Student: The target is a Roadblock/LAMTOR2 domain-containing protein from Methylovulum psychrotolerans.

Target sequence: MENSVDTLPPTLDDGIKCSAITSTDGLVLAHTVSGATLDEDFLGAMGAALFAFGSKSIANLVGGKMKDIVVEGEQGFVKVTILNDKLLMVTVAEPLKLEN

Starting minibinder: MTELERELLAVAEELEPLLEEVAEVAERYGIEPGTESGRKLDRARGSALGGLGLYIVALEDIENPEAKRKHKRVMKMIVERVRELLREVREANS

Tutor: Every structure and outcome here is computed, and none is measured.

Student: Is L54W+D61K+R73Y predicted to bind more strongly than the starting design?

Tutor: No, far more weakly. Binder L54 originally touches target A45 and M46, while D61 forms a salt bridge with target K56, and R73 with target D39 and D41. The edits add bulk, reverse one charge and remove another. No reliable complex emerges, and the blame cannot be divided.

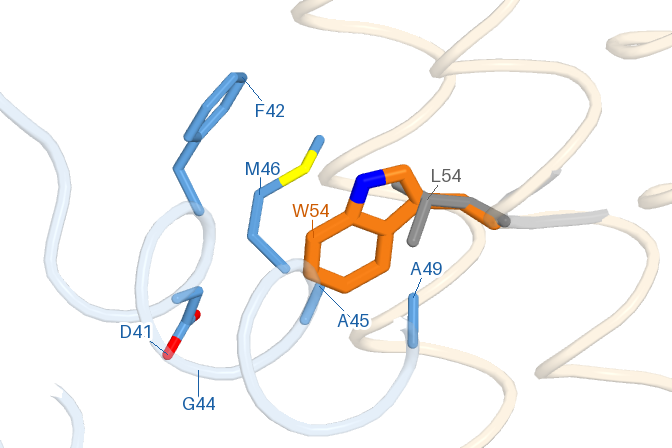
L54W laid onto the earlier pose near target F42, A45 and M46, with the old side chain gray, the new orange and target residues blue. Here and below, any dashes link polar atoms that lie close in one sampled model; the text follows the consensus of the predictions, so the two can differ.

Student: Does D61Q weaken or strengthen the predicted association?

Tutor: It weakens it, leaving the pose uncertain. Binder D61 rests against target A52 and pairs with K56. Glutamine can hydrogen-bond but is neutral and longer, so charge or reach probably matters here.

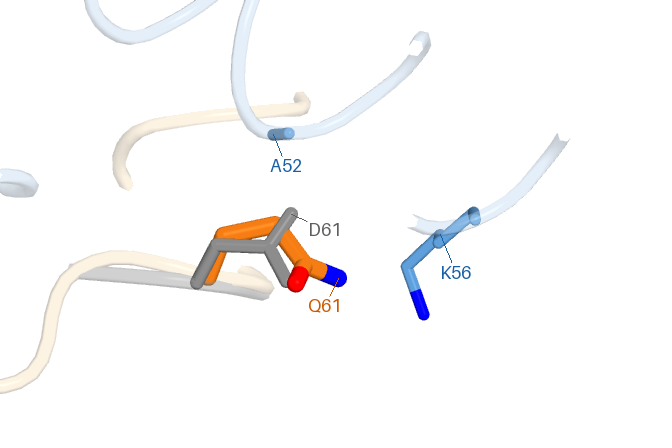
D61Q with target A52 and K56.

Student: Can I order E60Q+K70R without worrying about losing binding?

Tutor: No, predicted binding drops sharply, with no dependable pose. Binder E60 also pairs with target K56, and K70 touches target L27 while pairing with D41. Glutamine gives up a charge and arginine enlarges one; either could be responsible.

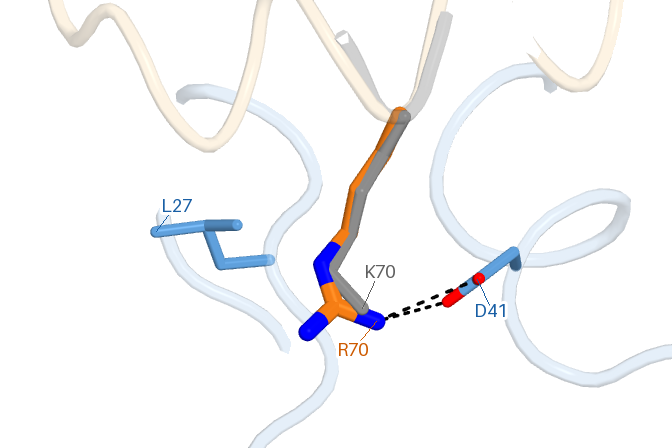
K70R with target L27 and D41.

Student: I only have budget for improvements. Does L54M+I62L qualify?

Tutor: It doesn't; modelled binding falls steeply. Binder L54 lies against target A45 and M46, and the loop residue I62 against target D25. Both replacements stay hydrophobic, yet the binder cannot be placed confidently. The contacts don't explain why.

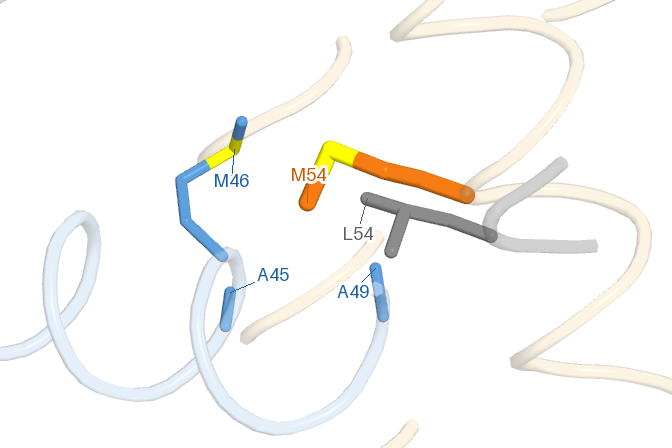
L54M with target A45, M46 and A49.

Student: Can E66W+V74K be regarded as beneficial for engaging the target?

Tutor: No, it is predicted to be highly detrimental. Binder E66 touches target L27, and V74 nestles among target D41, F42 and A45. Lysine may bury a charge there, or tryptophan may crowd L27, but no trustworthy pose remains to tell us.

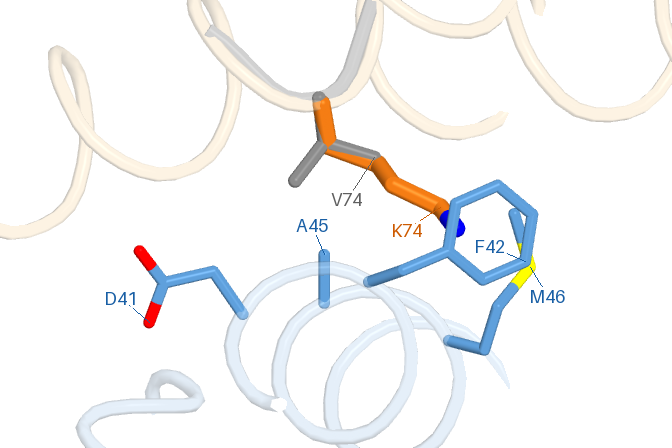
V74K laid onto the earlier pose beside target D41, F42 and A45.

Student: How would you tag D61S+E66F+V74Y: better, worse or tie?

Tutor: Much worse, by prediction, with no settled pose. Serine cannot keep the salt bridge to target K56, and rings replace the side chains facing target L27 and F42. Lost charge and crowding are both plausible causes.

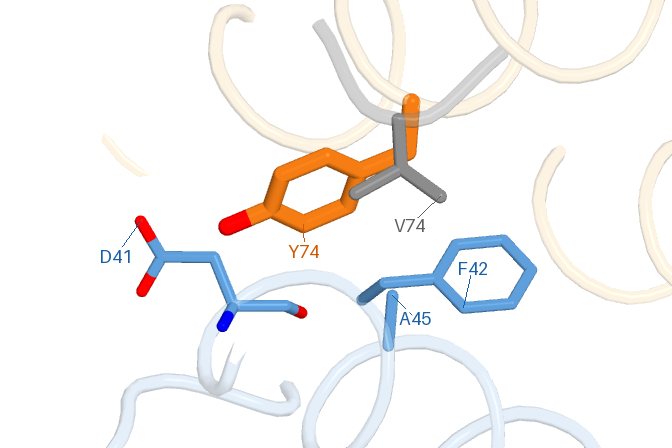
V74Y with target D41, F42 and A45.

Student: Is I78L expected to bind more strongly than the running best, still our starting design?

Tutor: No, about equally. Binder I78 touches target F42. Leucine keeps that contact and reaches target M46, which binder L54 lets go of. That looks like an even trade, and the edit is set aside.

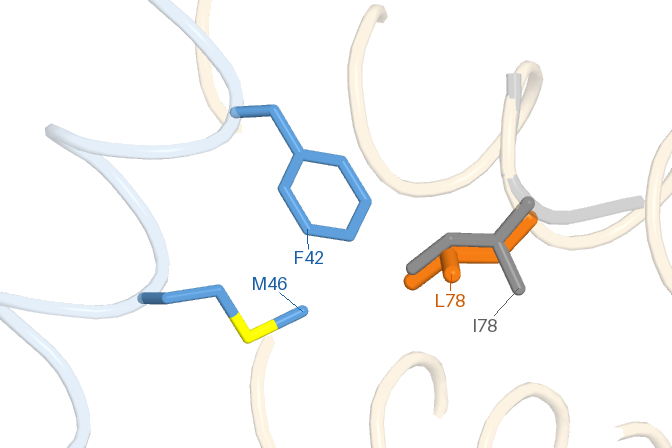
I78L with target F42 and M46.

Student: Does A67G weaken or strengthen the modelled association?

Tutor: It weakens it, and the pose becomes doubtful. Binder A67, in the third helix, sits against target D25 and L27. Glycine removes that methyl group and makes a helix more flexible, either of which could hurt.

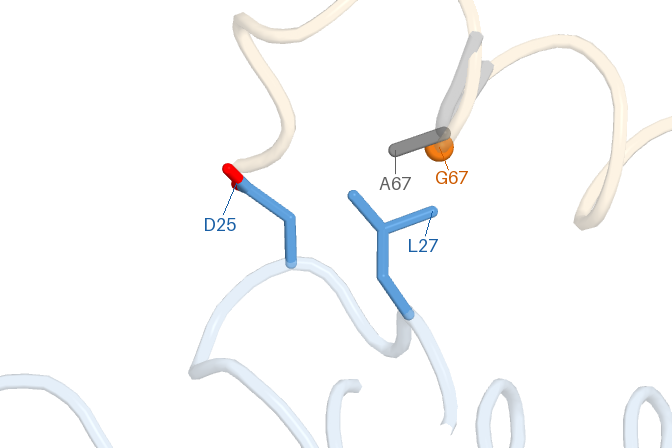
A67G with target D25 and L27.

Student: Can I order H71F without risking binding?

Tutor: Yes, binding is predicted to improve. Binder H71 hydrogen-bonds to the backbone of target D25 and touches A45. Phenylalanine gives up that bond but covers target A45 and A48, while binder L54 leaves A45. A nonpolar ring apparently suits these helical alanines better. This becomes the running best.

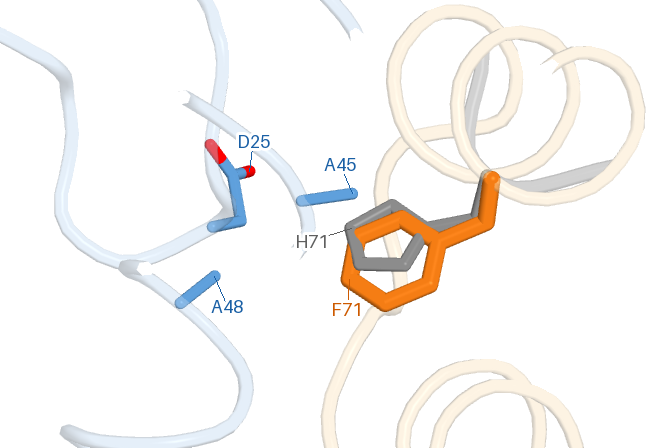
H71F with target D25, A45 and A48.

Student: Does P17V+I78L qualify for my improvements-only budget?

Tutor: It qualifies; computed binding rises, and both edits carry forward. Binder position 78 touches target F42 before and after, while position 17 has no steady target contact. Replacing proline may stabilize the first helix. I78L alone was neutral, but that was without F71, so neither edit gets sole credit.

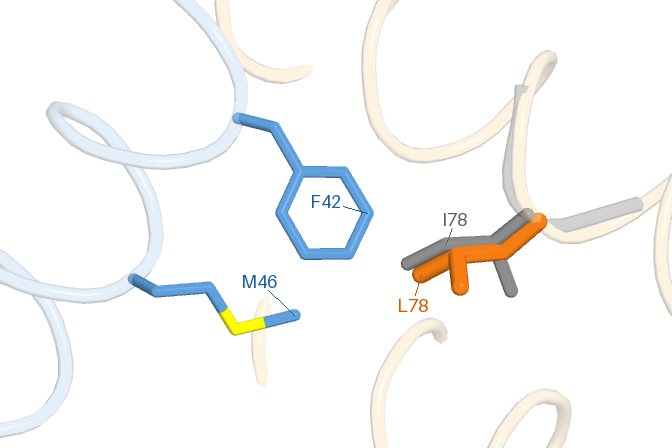
I78L with target F42 and M46.

Student: Is D61E+R73Y+V74M beneficial for engagement?

Tutor: No, the prediction is far worse, with no credible pose. Tyrosine removes the salt bridges to target D39 and D41, glutamate lengthens the acid facing target K56, and methionine needs more room beside target F42. Their separate effects are unknown.

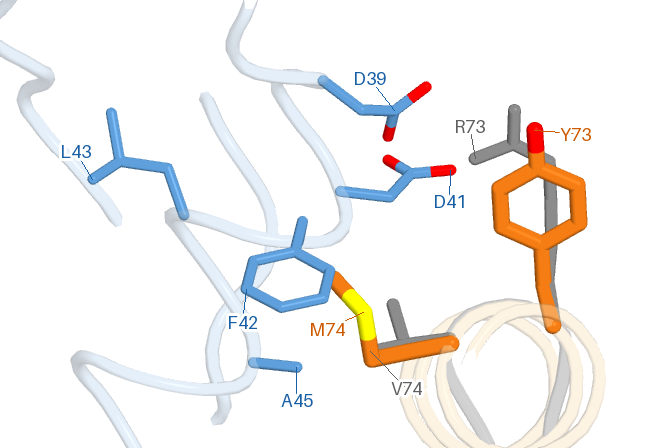
V74M+R73Y laid onto the earlier pose near target D39, D41 and F42.

Student: Better, worse or tie for L54Y+V57I+F71V?

Tutor: A predicted tie, in a different pose. In the running best, these binder positions touch target M46, A49, A52, F53, A45 and A48. Now Y54 hydrogen-bonds to target S19 and the backbone of S19 and A20, I57 meets target I21 and L29, and V71 meets target L83. This candidate says little about the original site and is not kept.

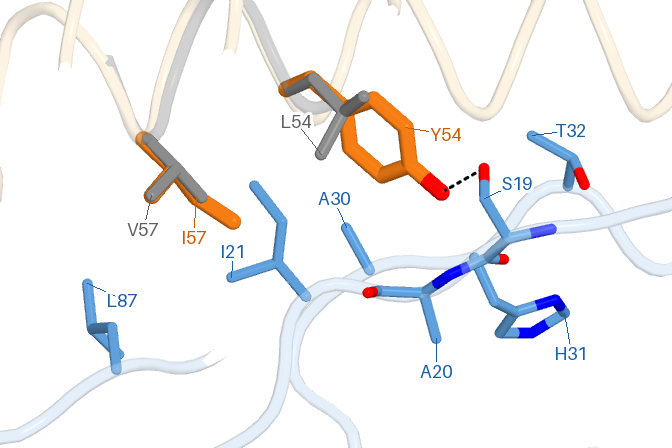
L54Y+V57I, with the old binder laid onto the new pose, near target S19, A20 and I21.

Student: Is I62L+K70H a stronger binder than the running best?

Tutor: No, it is modelled as much weaker, without a clear pose. Histidine is shorter than lysine and mostly neutral, so it probably cannot hold the salt bridge to target D41. But I62L, beside target D25, appeared in an earlier losing candidate and may contribute.

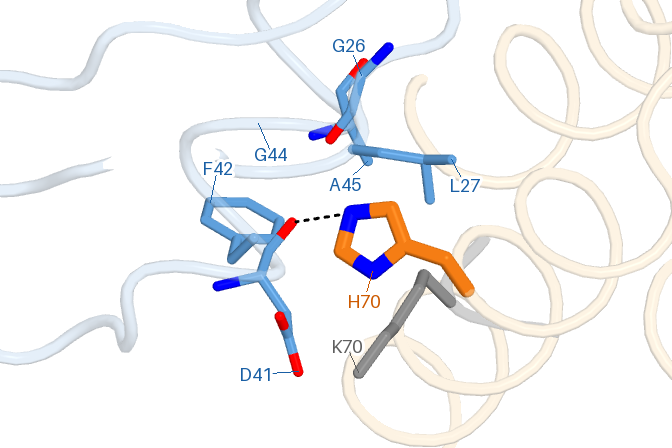
K70H with target L27, D41 and F42.

Student: Does I62Y weaken or strengthen the association?

Tutor: It greatly weakens the predicted association, and no convincing pose survives. Tyrosine may be too large where binder I62 meets target D25. Since both candidates with leucine here also fared badly, isoleucine's branching might matter as well.

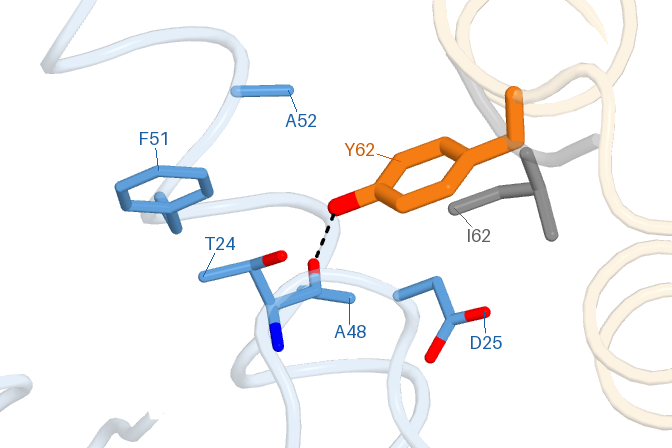
I62Y with target D25, A48 and A52.

Student: Can I safely order T35S+I56E+R73K?

Tutor: Yes, binding is expected to improve, and all three edits join the running best. Binder K73 keeps arginine's salt bridges to target D39 and D41 and adds packing against D41, while binder V57 loses touch with target F53. Binder positions 35 and 56 have no steady target contact before or after. Lysine may fit better, but its effect is not isolated.

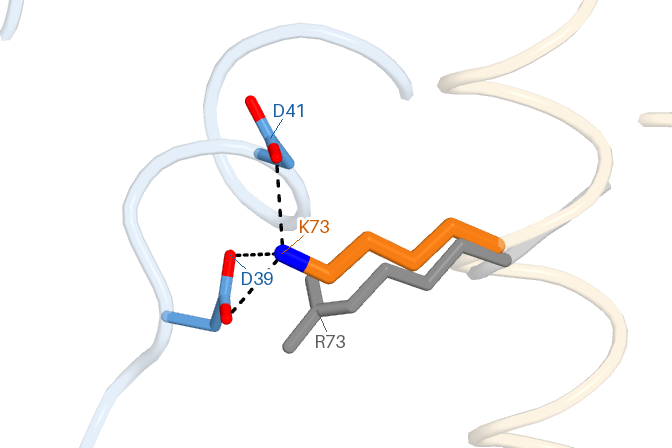
R73K with target D39 and D41.

Student: Does A10E+V82A+L86I earn a place in my budget?

Tutor: It doesn't; predicted binding is flat. These binder positions, in the first and third helices, make no steady target contact in either form, which fits the lack of change.

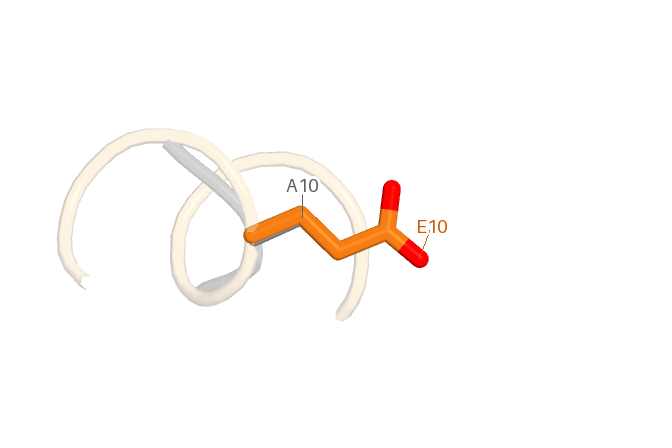
A10E, with no target residue close enough to draw.

Student: Which design is best overall?

Tutor: The one carrying P17V+T35S+I56E+H71F+R73K+I78L. Its predicted binding is far better than the start's, with a confidently modelled interface.

Final sequence: MTELERELLAVAEELEVLLEEVAEVAERYGIEPGSESGRKLDRARGSALGGLGLYEVALEDIENPEAKRKFKKVMKMLVERVRELLREVREANS

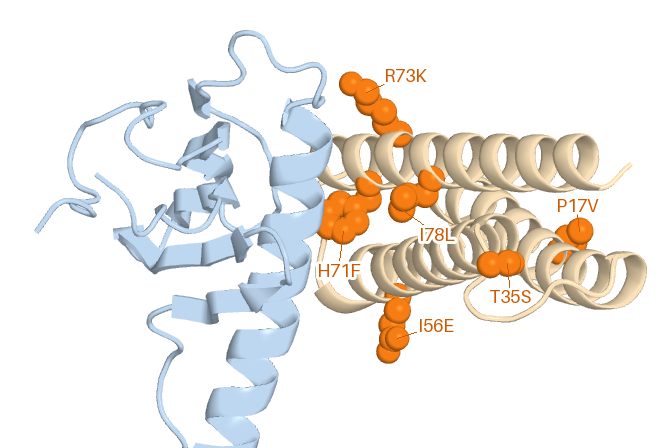
The final complex, with the target pale blue, the binder pale orange and side chains changed from the start as orange spheres.

Student: What does this target want from a binder?

Tutor: The predictions favor a nonpolar center flanked by matched charges. Binder L54 and V57 cover target M46 and A49, F71 covers A45 and A48, and V74, M77 and L78 gather around F42. Phenylalanine at 71 is the one gain traced to a single edit, and 78 accepts isoleucine or leucine.

On one side, keep binder E60 and D61 acidic for target K56. On the other, keep binder 70 and 73 positive for target D41 and D39, with lysine at both in the best design. Beside the target's D25 and L27 loop, retain I62, E66 and A67.

The predictions argue against glutamine at 61, tyrosine at 62 and glycine at 67. Larger side chains at 66 and 74 and lost charges at 60, 70 and 73 also look risky, though that evidence comes only from combined edits.